# Shaping a minibinder for a bacterial peptidase C39 domain

The target is a bacterial peptidase C39 domain-containing protein.

Target sequence: MSLKYYPQETEYSCGPAAMRIALSGLKIEKSEEELIKLLNTSAKHGTYFQDFILLTKKLKLSYISEANSSISNLTNLLKNKYIIIICYYSKKEQCDHFSVVKKMDKENIYFSDPWFGQNHKYSLSYFQTIWRNIGRPNPAKKWFLAIKK

Starting binder sequence: DERAREAALAELDALEDRLNDIPSDIEQKYDDRITDEQRGAFFRNHRATALLIHALRKTGSSDFALLRREIEGFAEFRAYLQQ

In silico complex, binder last:
């Protein structure tokens, strides 16, 4: 799958930017400004998980979304040609961060990342320590949205 | 001319690989040796460098002097933290 890279345009728009990158892999082009509106994104709350799901349904895409997932689940989804958005905790900004899984190997996970650039990577062991959402009252653990046309 | 463009893209790819490797290595191994101020600056410098790479690809420029300096800054910081 070929993802087009679009860096996020504001400090709070990692969700819309990640969705823009992901949709480009399905040959769907939307601007970040359009996606901010469609995902109900704001500087106050960022982007809610539910709003990704609602947009995916509105676009009539096949999708799977789960919390409490696993690395093996992500591997299987990539093998099945899904494009995967994940949320991890950025210690540096003390906030949740959305990114697009680009590929995985035995040791690392690679992202097309709206903030850090394309091919941004972490080791799998480290990623599992930050693959969580701390900025909410009920911390989400190991959440993803996988989309397909 | 085409060969020069190919060489420039290869160097840009190599510099991007270093940006993908060095800052993540610092975060994974040495986060406990970094102050909150350094962490914030590091986070912002990472974005600025990623945006520089994006701009260089978009314009086709091969003026990599600033990008090389930014990447070497990350490498030097890692070396300092490894002491």
């Amino acid at each position: 799958m070929s993802l087009k890279y679009y860096p996020q345009e504001t400090e709070y728009s990692c969700g819309p930017a990640a969705m823009r990158i992901a949709l480009s892999g399905l040959k769907i082009e939307k601007s970040e400004e359009e996606l901010i509106k469609l995902l109900n994104t704001s500087a106050k709350h960022g982007t809610y998980f539910q709003d990704f799901i609602l947009l995916t349904k509105k676009l009539k895409l096949s999708y799977i979304s789960e919390a409490n997932s696993s690395i093996s689940n992500l591997t299987n989804l990539l093998k099945n040609k899904y494009i995967i958005i994940i949320c991890y905790y950025s210690k540096k900004e003390q906030c949740d961060h959305f990114s697009v899984v680009k590929k995985m190997d035995k040791e690392n996970i690679y992202f097309s990342d709206p903030w850090f650039g394309q091919n941004h990577k972490y080791s799998l062991s480290y990623f599992q320590t930050i693959w969580r959402n701390i900025g909410r009252p009920n911390p989400a653990k190991k959440w993803f949205l996988a989309i397909k046309k | 001319d085409e060969r020069a463009r190919e060489a420039a893209l290869a160097e840009l790819d190599a510099l991007e690989d270093r940006l993908n490797d060095i800052p993540s290595d610092i975060e994974q191994k040495y986060d406990d040796r970094i102050t909150d101020e350094q962490r914030g600056a590091f986070f912002r410098n990472h974005r600025a460098t990623a945006l520089l790479i994006h701009a260089l690809r978009k314009t086709g420029s091969s003026d990599f002097a600033l990008l090389r300096r930014e990447i070497e800054g990350f490498a030097e910081f890692r070396a300092y933290l490894q002491q």

All structures here are predictions, and every statement about binding is computed from them rather than measured.

## The target's Lys92, Phe116 and their surroundings

What happens with Arg39Glu, which reverses the charge of a binder residue in helix 2 that rests against the target's Lys92?

Predicted binding is far weaker than for the parent, meaning the best design so far, here the starting one. The candidate has no reliable placement on the target. Putting an acid near a lysine sounds attractive, and the contacts do not explain the loss.

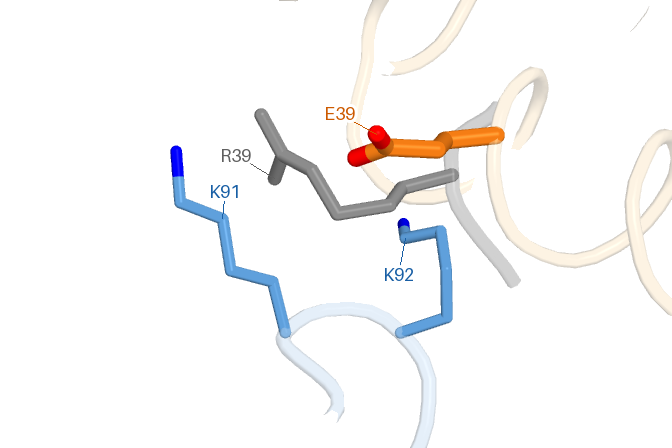
Arg39Glu near the target's Lys91 and Lys92, with the old side chain in gray, the new in orange and target residues in blue. Only one of the repeated predictions is pictured each time, with dashes for its possible hydrogen bonds; the text counts only contacts that most of the models share.

The binder's Ser24, in helix 1, hydrogen-bonds to the backbone of the target's Lys121. How does Ser24Lys fare?

It is expected to hurt badly, and no dependable complex emerges. A long, positive side chain may be hard to accommodate so close to a target lysine.

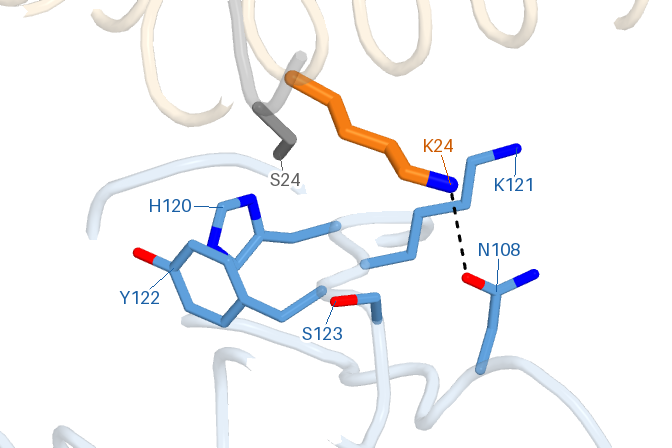
Ser24Lys beside the target's His120, Lys121 and Tyr122.

What about Gln28Glu with Ala50Arg? The binder's Gln28 hydrogen-bonds to the target's Ser123 and lies against Tyr122 and Tyr126, while its Ala50 touches the target's Phe116.

This candidate is expected to be a much weaker binder, and its position on the target is uncertain. Arginine may be too bulky for the alanine's place, but either change could be responsible.

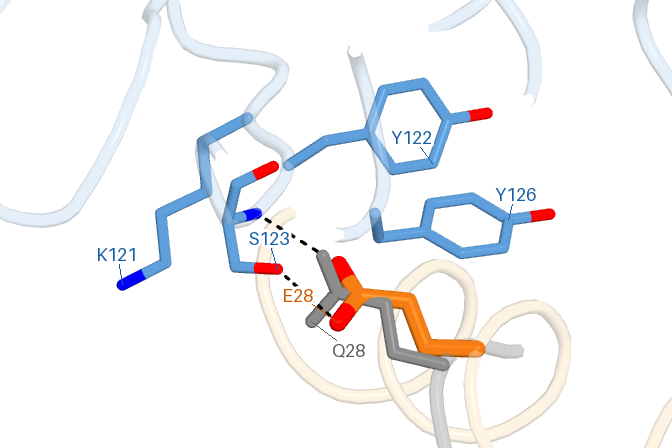
Gln28Glu with the target's Tyr122, Ser123 and Tyr126.

How does Asn20His with Ala50Leu compare? The binder's Asn20 touches the target's Asn119 and hydrogen-bonds to its backbone, and Ala50 sits on the target's Phe116.

Predicted binding is weaker. The histidine still touches Asn119 but lacks the hydrogen bond, and the leucine reaches the target's Phe116 and Gly117. Elsewhere, the binder's Arg39 and Phe43 lose touch with the target's Lys92 and Glu93, respectively. The missing bond, the added bulk or both may unsettle the fit.

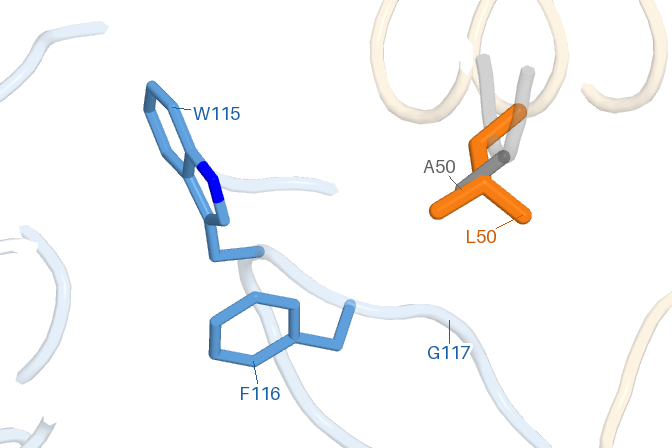
Ala50Leu next to the target's Trp115, Phe116 and Gly117.

What if Gln28Val is paired with Phe43Trp? The binder's Gln28 bonds to the target's Ser123, and its Phe43 nestles among the target's Lys92, Glu93, Trp115 and Phe116, with a backbone hydrogen bond to Trp115.

The pair is expected to hurt greatly, leaving no trustworthy binding arrangement. Valine's side chain cannot hydrogen-bond, and tryptophan may overfill its site, though their effects cannot be separated.

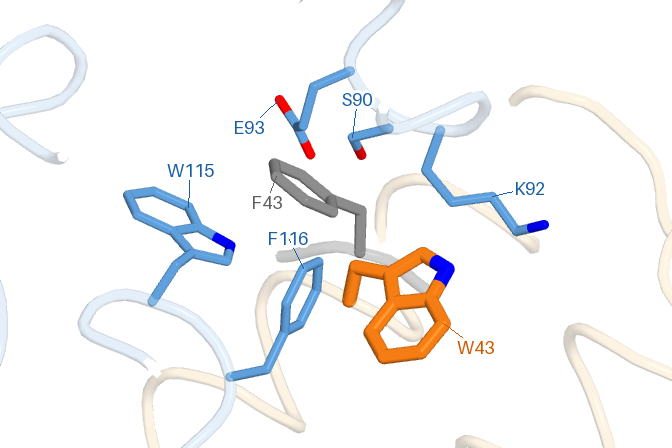
Phe43Trp among the target's Lys92, Glu93, Trp115 and Phe116.

And Ala50Gly alone, which removes the binder's methyl group from beside the target's Phe116?

The result is expected to be a weaker binder. Glycine makes no lasting contact, and the binder's Phe43 loses its backbone bond to the target's Trp115. Alanine probably offers both a small packing surface and a steadier helix.

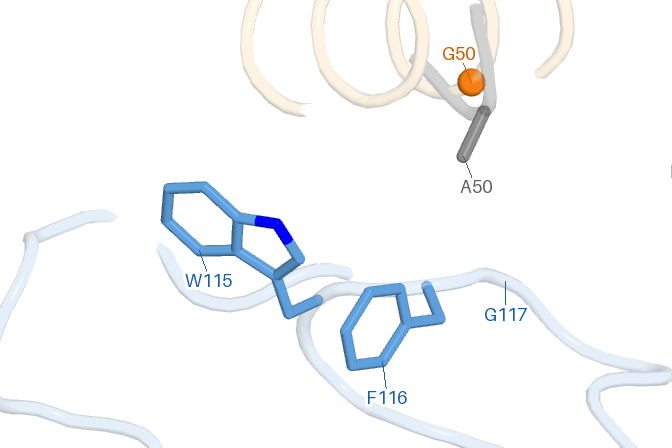
Ala50Gly facing the target's Trp115, Phe116 and Gly117.

## Helix 1 and the target's stretch from Gln118 to Tyr126

The binder's Asp21 forms a salt bridge with the target's Lys121, and its Ser24 bonds to that lysine's backbone. What do Asp21Glu and Ser24Leu do together?

They weaken predicted binding. Glutamate keeps the salt bridge, while leucine leans on the target's Tyr122 without the backbone bond. The binder's Gln28 loses its hold on Tyr122 and on the target's Ser123 backbone, so the larger side chains may disturb the neighboring fit.

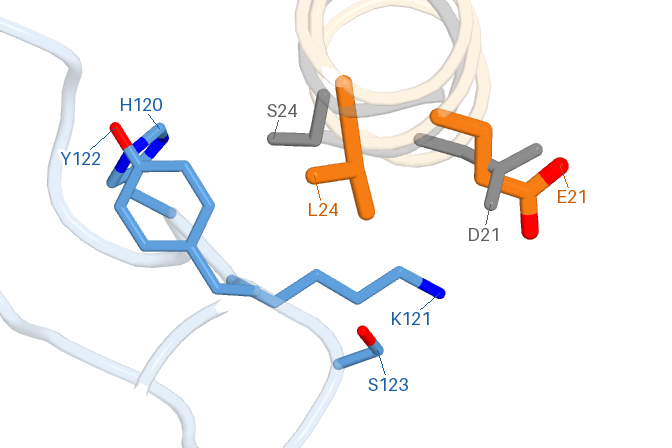
Ser24Leu and Asp21Glu along the target's His120 to Ser123.

How does Gln28Glu fare alongside Gly73Arg? The binder's Gln28 meets the target's Tyr122, Ser123 and Tyr126, whereas Gly73, in its helix 3, has no regular contact.

Predicted binding is stronger, and this candidate becomes the parent, carrying both changes forward. Glu28 preserves the glutamine's contacts, and Arg73 does not engage the target. The binder's Ser24 now touches Tyr122, while its Ala50 slips off the target's Phe116. Glutamate may accept hydrogen bonds more strongly, or replacing glycine may steady helix 3. The result also points to Ala50Arg as the likelier problem in the earlier pairing.

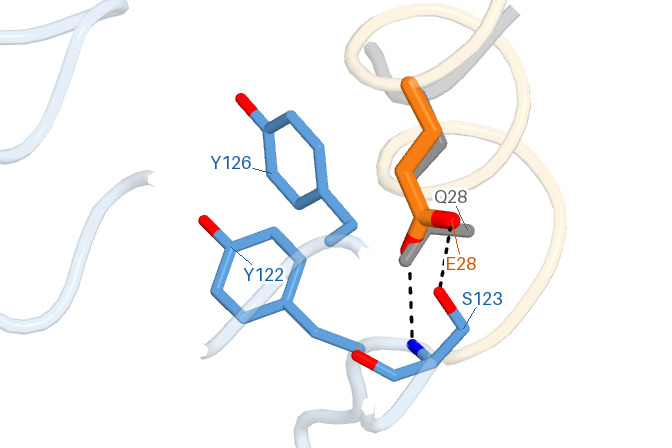
Gln28Glu beside the target's Tyr122, Ser123 and Tyr126.

What is the effect of Glu27Tyr, given that the binder's Glu27 forms a salt bridge with the target's Lys92 and hydrogen-bonds to its Tyr122 and Tyr126?

The change is expected to hurt. The new ring merely rests against Tyr122. A salt bridge appears between the binder's Asp31 and the target's Lys91, but it apparently cannot replace the glutamate's polar network.

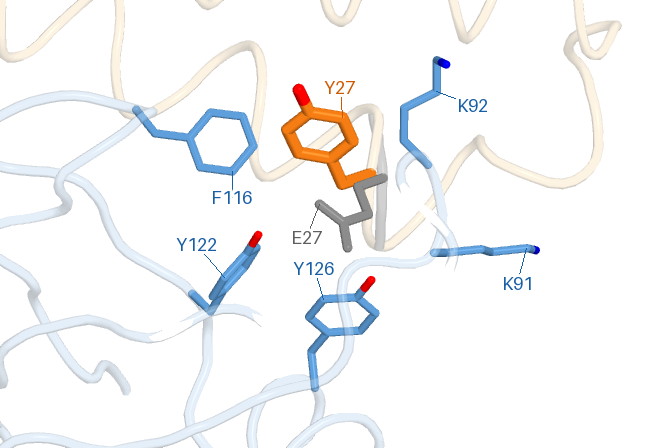
Glu27Tyr with the target's Lys91, Lys92, Tyr122 and Tyr126.

What comes of combining Asn20His and Asp21Glu, where the parent bonds to the target's Asn119 backbone, touches its His120 and pairs with its Lys121?

Predicted binding is much weaker, with no convincing placement. Each change has also appeared in another losing candidate, which suggests that the shorter originals suit this stretch, although neither is tested alone.

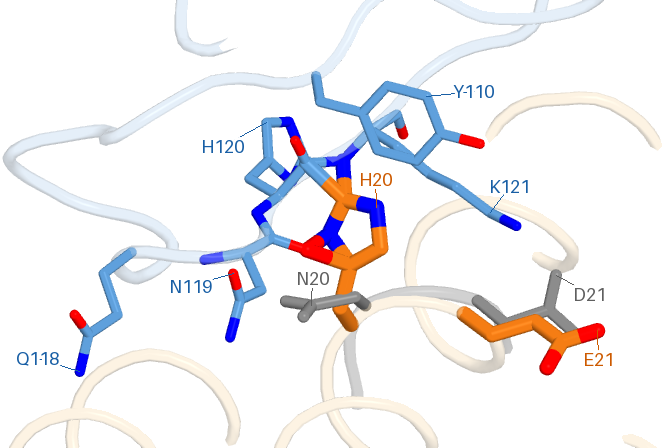
Asn20His and Asp21Glu near the target's Asn119, His120 and Lys121.

The parent's Glu16 touches and hydrogen-bonds to the target's Gln118. What does Glu16Val do?

It is expected to hurt severely, and the binder's position becomes uncertain. Valine is short, nonpolar and less at home in a helix, any of which might contribute.

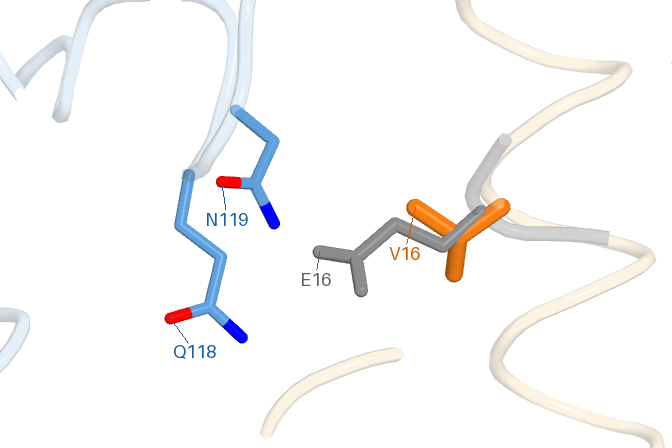
Glu16Val laid onto the parent's pose, near the target's Gln118 and Asn119.

## The target's Gln8, Trp115 and Ser123 regions

What about Phe42Tyr with Arg47Asn? In this parent Phe42 has no persistent contact, while Arg47 lies on the target's Trp115 and hydrogen-bonds to its Gln8 backbone.

The candidate is expected to be a far weaker binder. Tyr42 stays unengaged, and Asn47 keeps both partners and adds a bond to the target's Pro114 backbone. However, the binder shifts, losing Asn20's backbone bond and Asp21's salt bridge to the target. A shorter residue at 47 may reach its partners only at helix 1's expense.

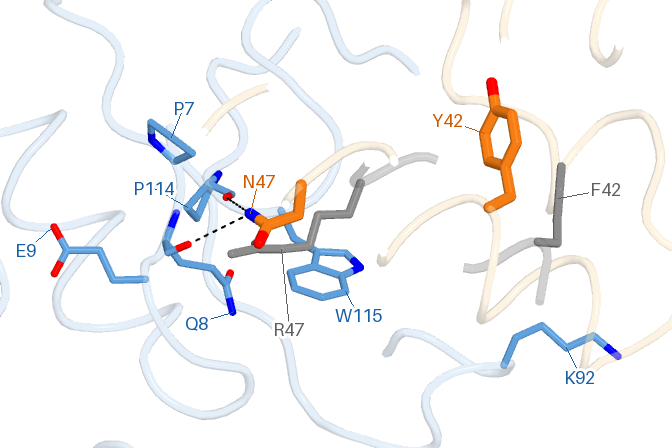
Arg47Asn and Phe42Tyr with the target's Gln8, Lys92, Pro114 and Trp115.

How does the reversal Glu28Gln fare with His46Asp? The binder's Glu28 holds the target's Tyr122, Ser123 and Tyr126, and its His46 hydrogen-bonds to the target's Lys92 and Phe116 backbone.

Predicted binding is weaker. Asp46 forms a salt bridge with Lys92 and touches Phe116, but loses the backbone bond, while Gln28 retains only its bond to the Ser123 side chain. The new charge pair seems not to repay those losses.

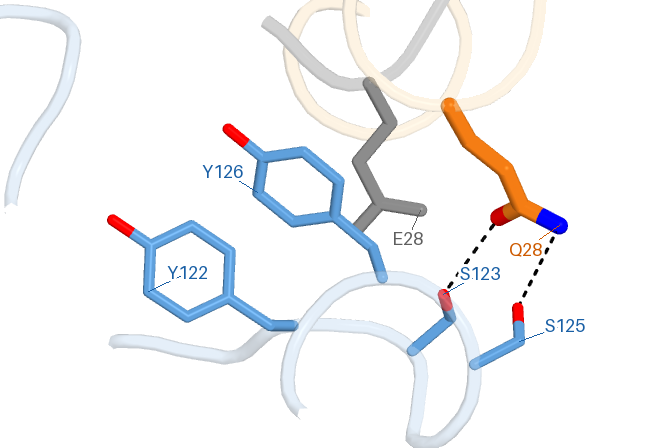
Glu28Gln near the target's Tyr122, Ser123 and Tyr126.

What if Phe42Tyr, at that unengaged binder position, comes with Arg47Met, replacing the arginine that links the target's Gln8 and Trp115?

These changes are expected to hurt heavily, and no reliable complex forms in the prediction. Methionine's side chain cannot donate a hydrogen bond to Gln8, a plausible cause. Still, Phe42Tyr accompanies both this change and Arg47Asn, so it may share the blame.

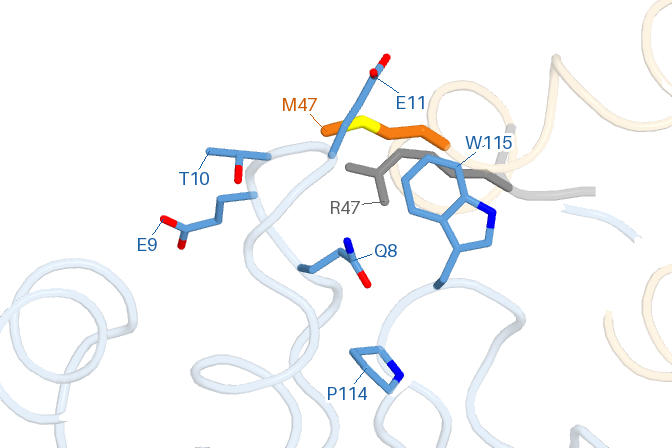
Arg47Met beside the target's Gln8, Pro114 and Trp115.

What follows from Glu16Gln, which keeps the shape but removes the charge of the binder residue bonded to the target's Gln118?

Predicted binding weakens. The binder moves, and the glutamine instead meets the target's Phe116 and Gly117, bonding to the Phe116 backbone. Together with the valine result, this suggests that glutamate's charge helps position helix 1.

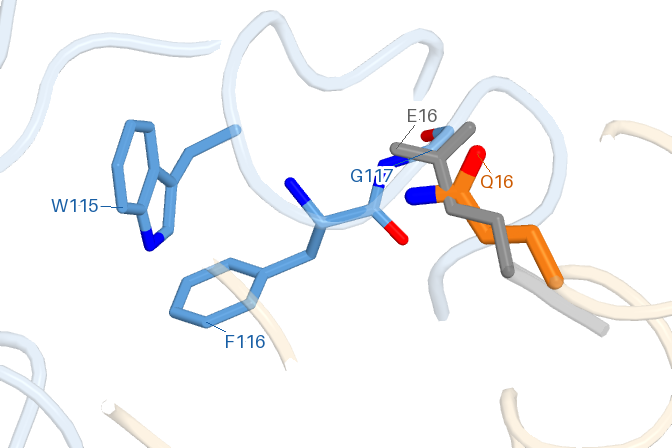
Glu16Gln by the target's Trp115, Phe116 and Gly117, with the parent laid onto the new pose.

How about Glu28Lys with Arg47Gln, altering the binder residues that bond to the target's Ser123 and Gln8, respectively?

A much weaker binder is expected. Gln47 keeps the contacts with the target's Gln8 and Trp115, but Lys28 only touches the target's Tyr126, and the binder's Ser24 loses its bond to the target's Lys121. Lysine cannot accept hydrogen bonds as glutamate does, which may matter, though neither change is isolated.

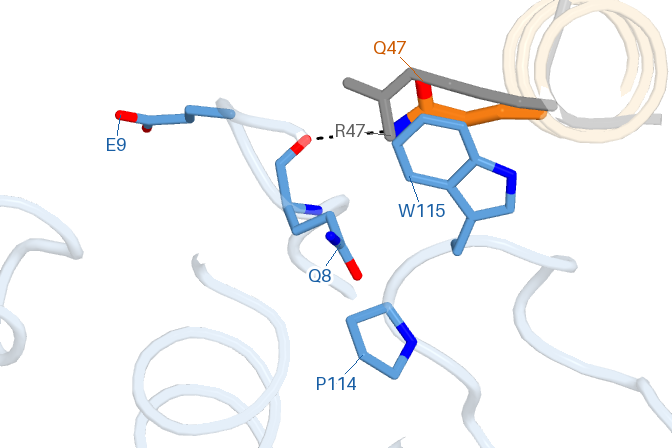
Arg47Gln facing the target's Gln8, Pro114 and Trp115.

## The target's Lys92 loop and the binder's helix 3

What do Pro23Leu and Phe43Leu do? The binder's Pro23 just grazes the target's Lys92, while its Phe43 contacts the target's Lys92, Glu93, Trp115 and Phe116.

They are expected to help, and both pass into the new parent. Leu23 has no stable contact, and Leu43 keeps the phenylalanine's partners except Trp115. The binder's Arg47 gains a bond to the target's Pro114 backbone. Removing a proline may regularize helix 1, or leucine may fit more easily at 43, but neither can take sole credit.

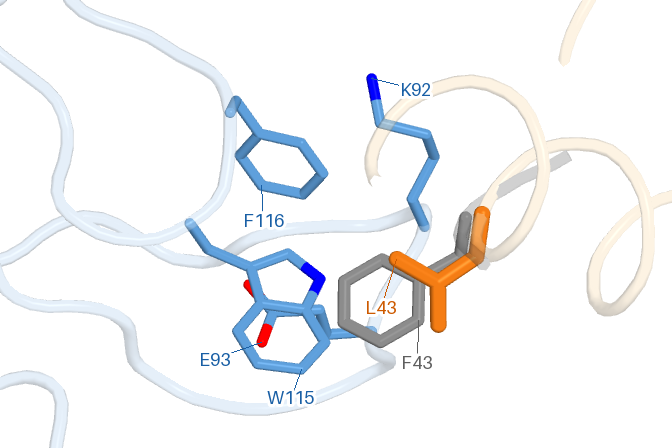
Phe43Leu among the target's Lys92, Glu93, Trp115 and Phe116.

What does Glu76Ala do, at a position in the binder's helix 3 with no consistent target contact?

Predicted binding is about the same, so the parent keeps Glu76. Alanine makes no contact either, which probably explains the indifference.

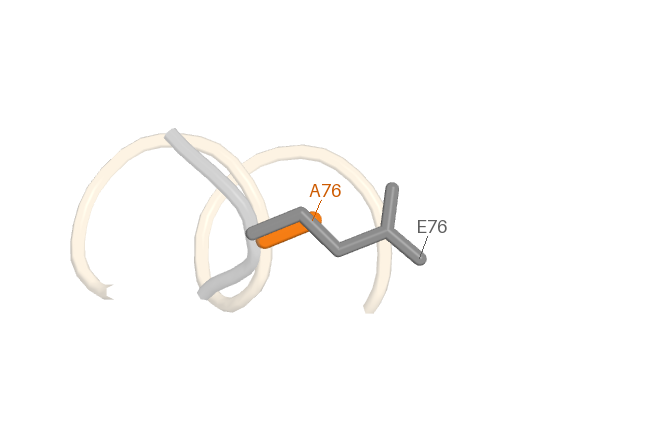
Glu76Ala, with no target residue close enough to draw.

What happens with Asp31Met, where the binder's aspartate in helix 1 only brushes the target's Lys91?

Predicted binding is stronger, and the change is kept. Methionine settles against the target's Lys92, and the binder's Arg39 gains hydrogen bonds to that lysine's backbone and to the target's Gln94, although Glu27 no longer rests on the target's Tyr126. A flexible nonpolar side chain probably suits the lysine's hydrocarbon stem.

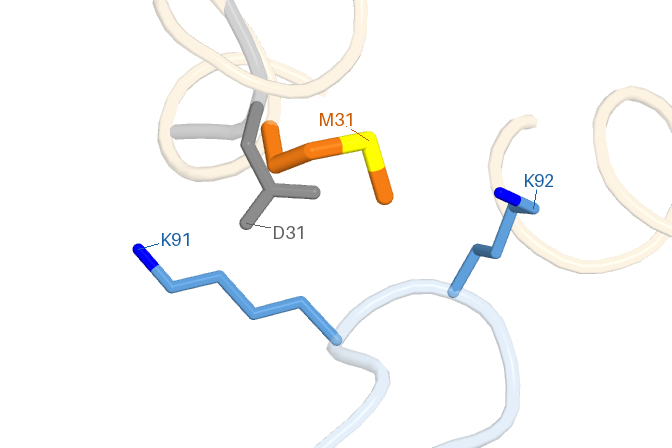
Asp31Met beside the target's Lys91 and Lys92.

## The whole interface

The best design carries Pro23Leu, Gln28Glu, Asp31Met, Phe43Leu and Gly73Arg. Its predicted binding is far stronger than the starting design's, and its interface is modelled with confidence.

Final binder sequence: DERAREAALAELDALEDRLNDILSDIEEKYMDRITDEQRGAFLRNHRATALLIHALRKTGSSDFALLRREIERFAEFRAYLQQ

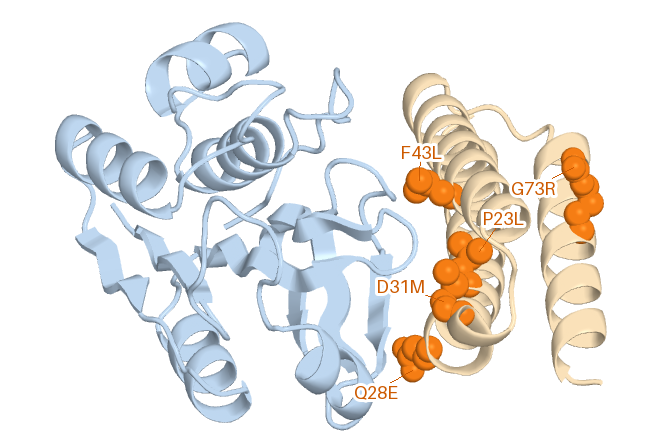
The final complex, with the target in pale blue, the binder in pale orange and side chains that differ from the start as orange spheres.

So what does this target want from a binder?

On helix 1, the predictions favor polar side chains of the right length. The binder's Glu16 and Asn20 bond to the target's Asn119, Asp21 pairs with the target's Lys121, Glu27 links the target's Lys92 and Tyr122, and Glu28 bonds to the target's Ser123.

Around the target's Lys92, they favor nonpolar packing from the binder's Met31, Phe42 and Leu43, supported by Arg39. Farther along helix 2, His46 and Ala50 cover the target's Phe116, and Arg47 joins the target's Gln8 and Trp115. Replacing proline or glycine within the binder's helices may also help, though those changes come only in pairs with others.

The predictions argue against losing the acids at binder positions 16 and 27, reversing the charge at 39, or putting glycine at 50. Larger residues at 24 and 50, valine or lysine at 28, and replacements for Asn20 or Arg47 also look unfavorable, with the caution that most of that evidence comes from paired changes.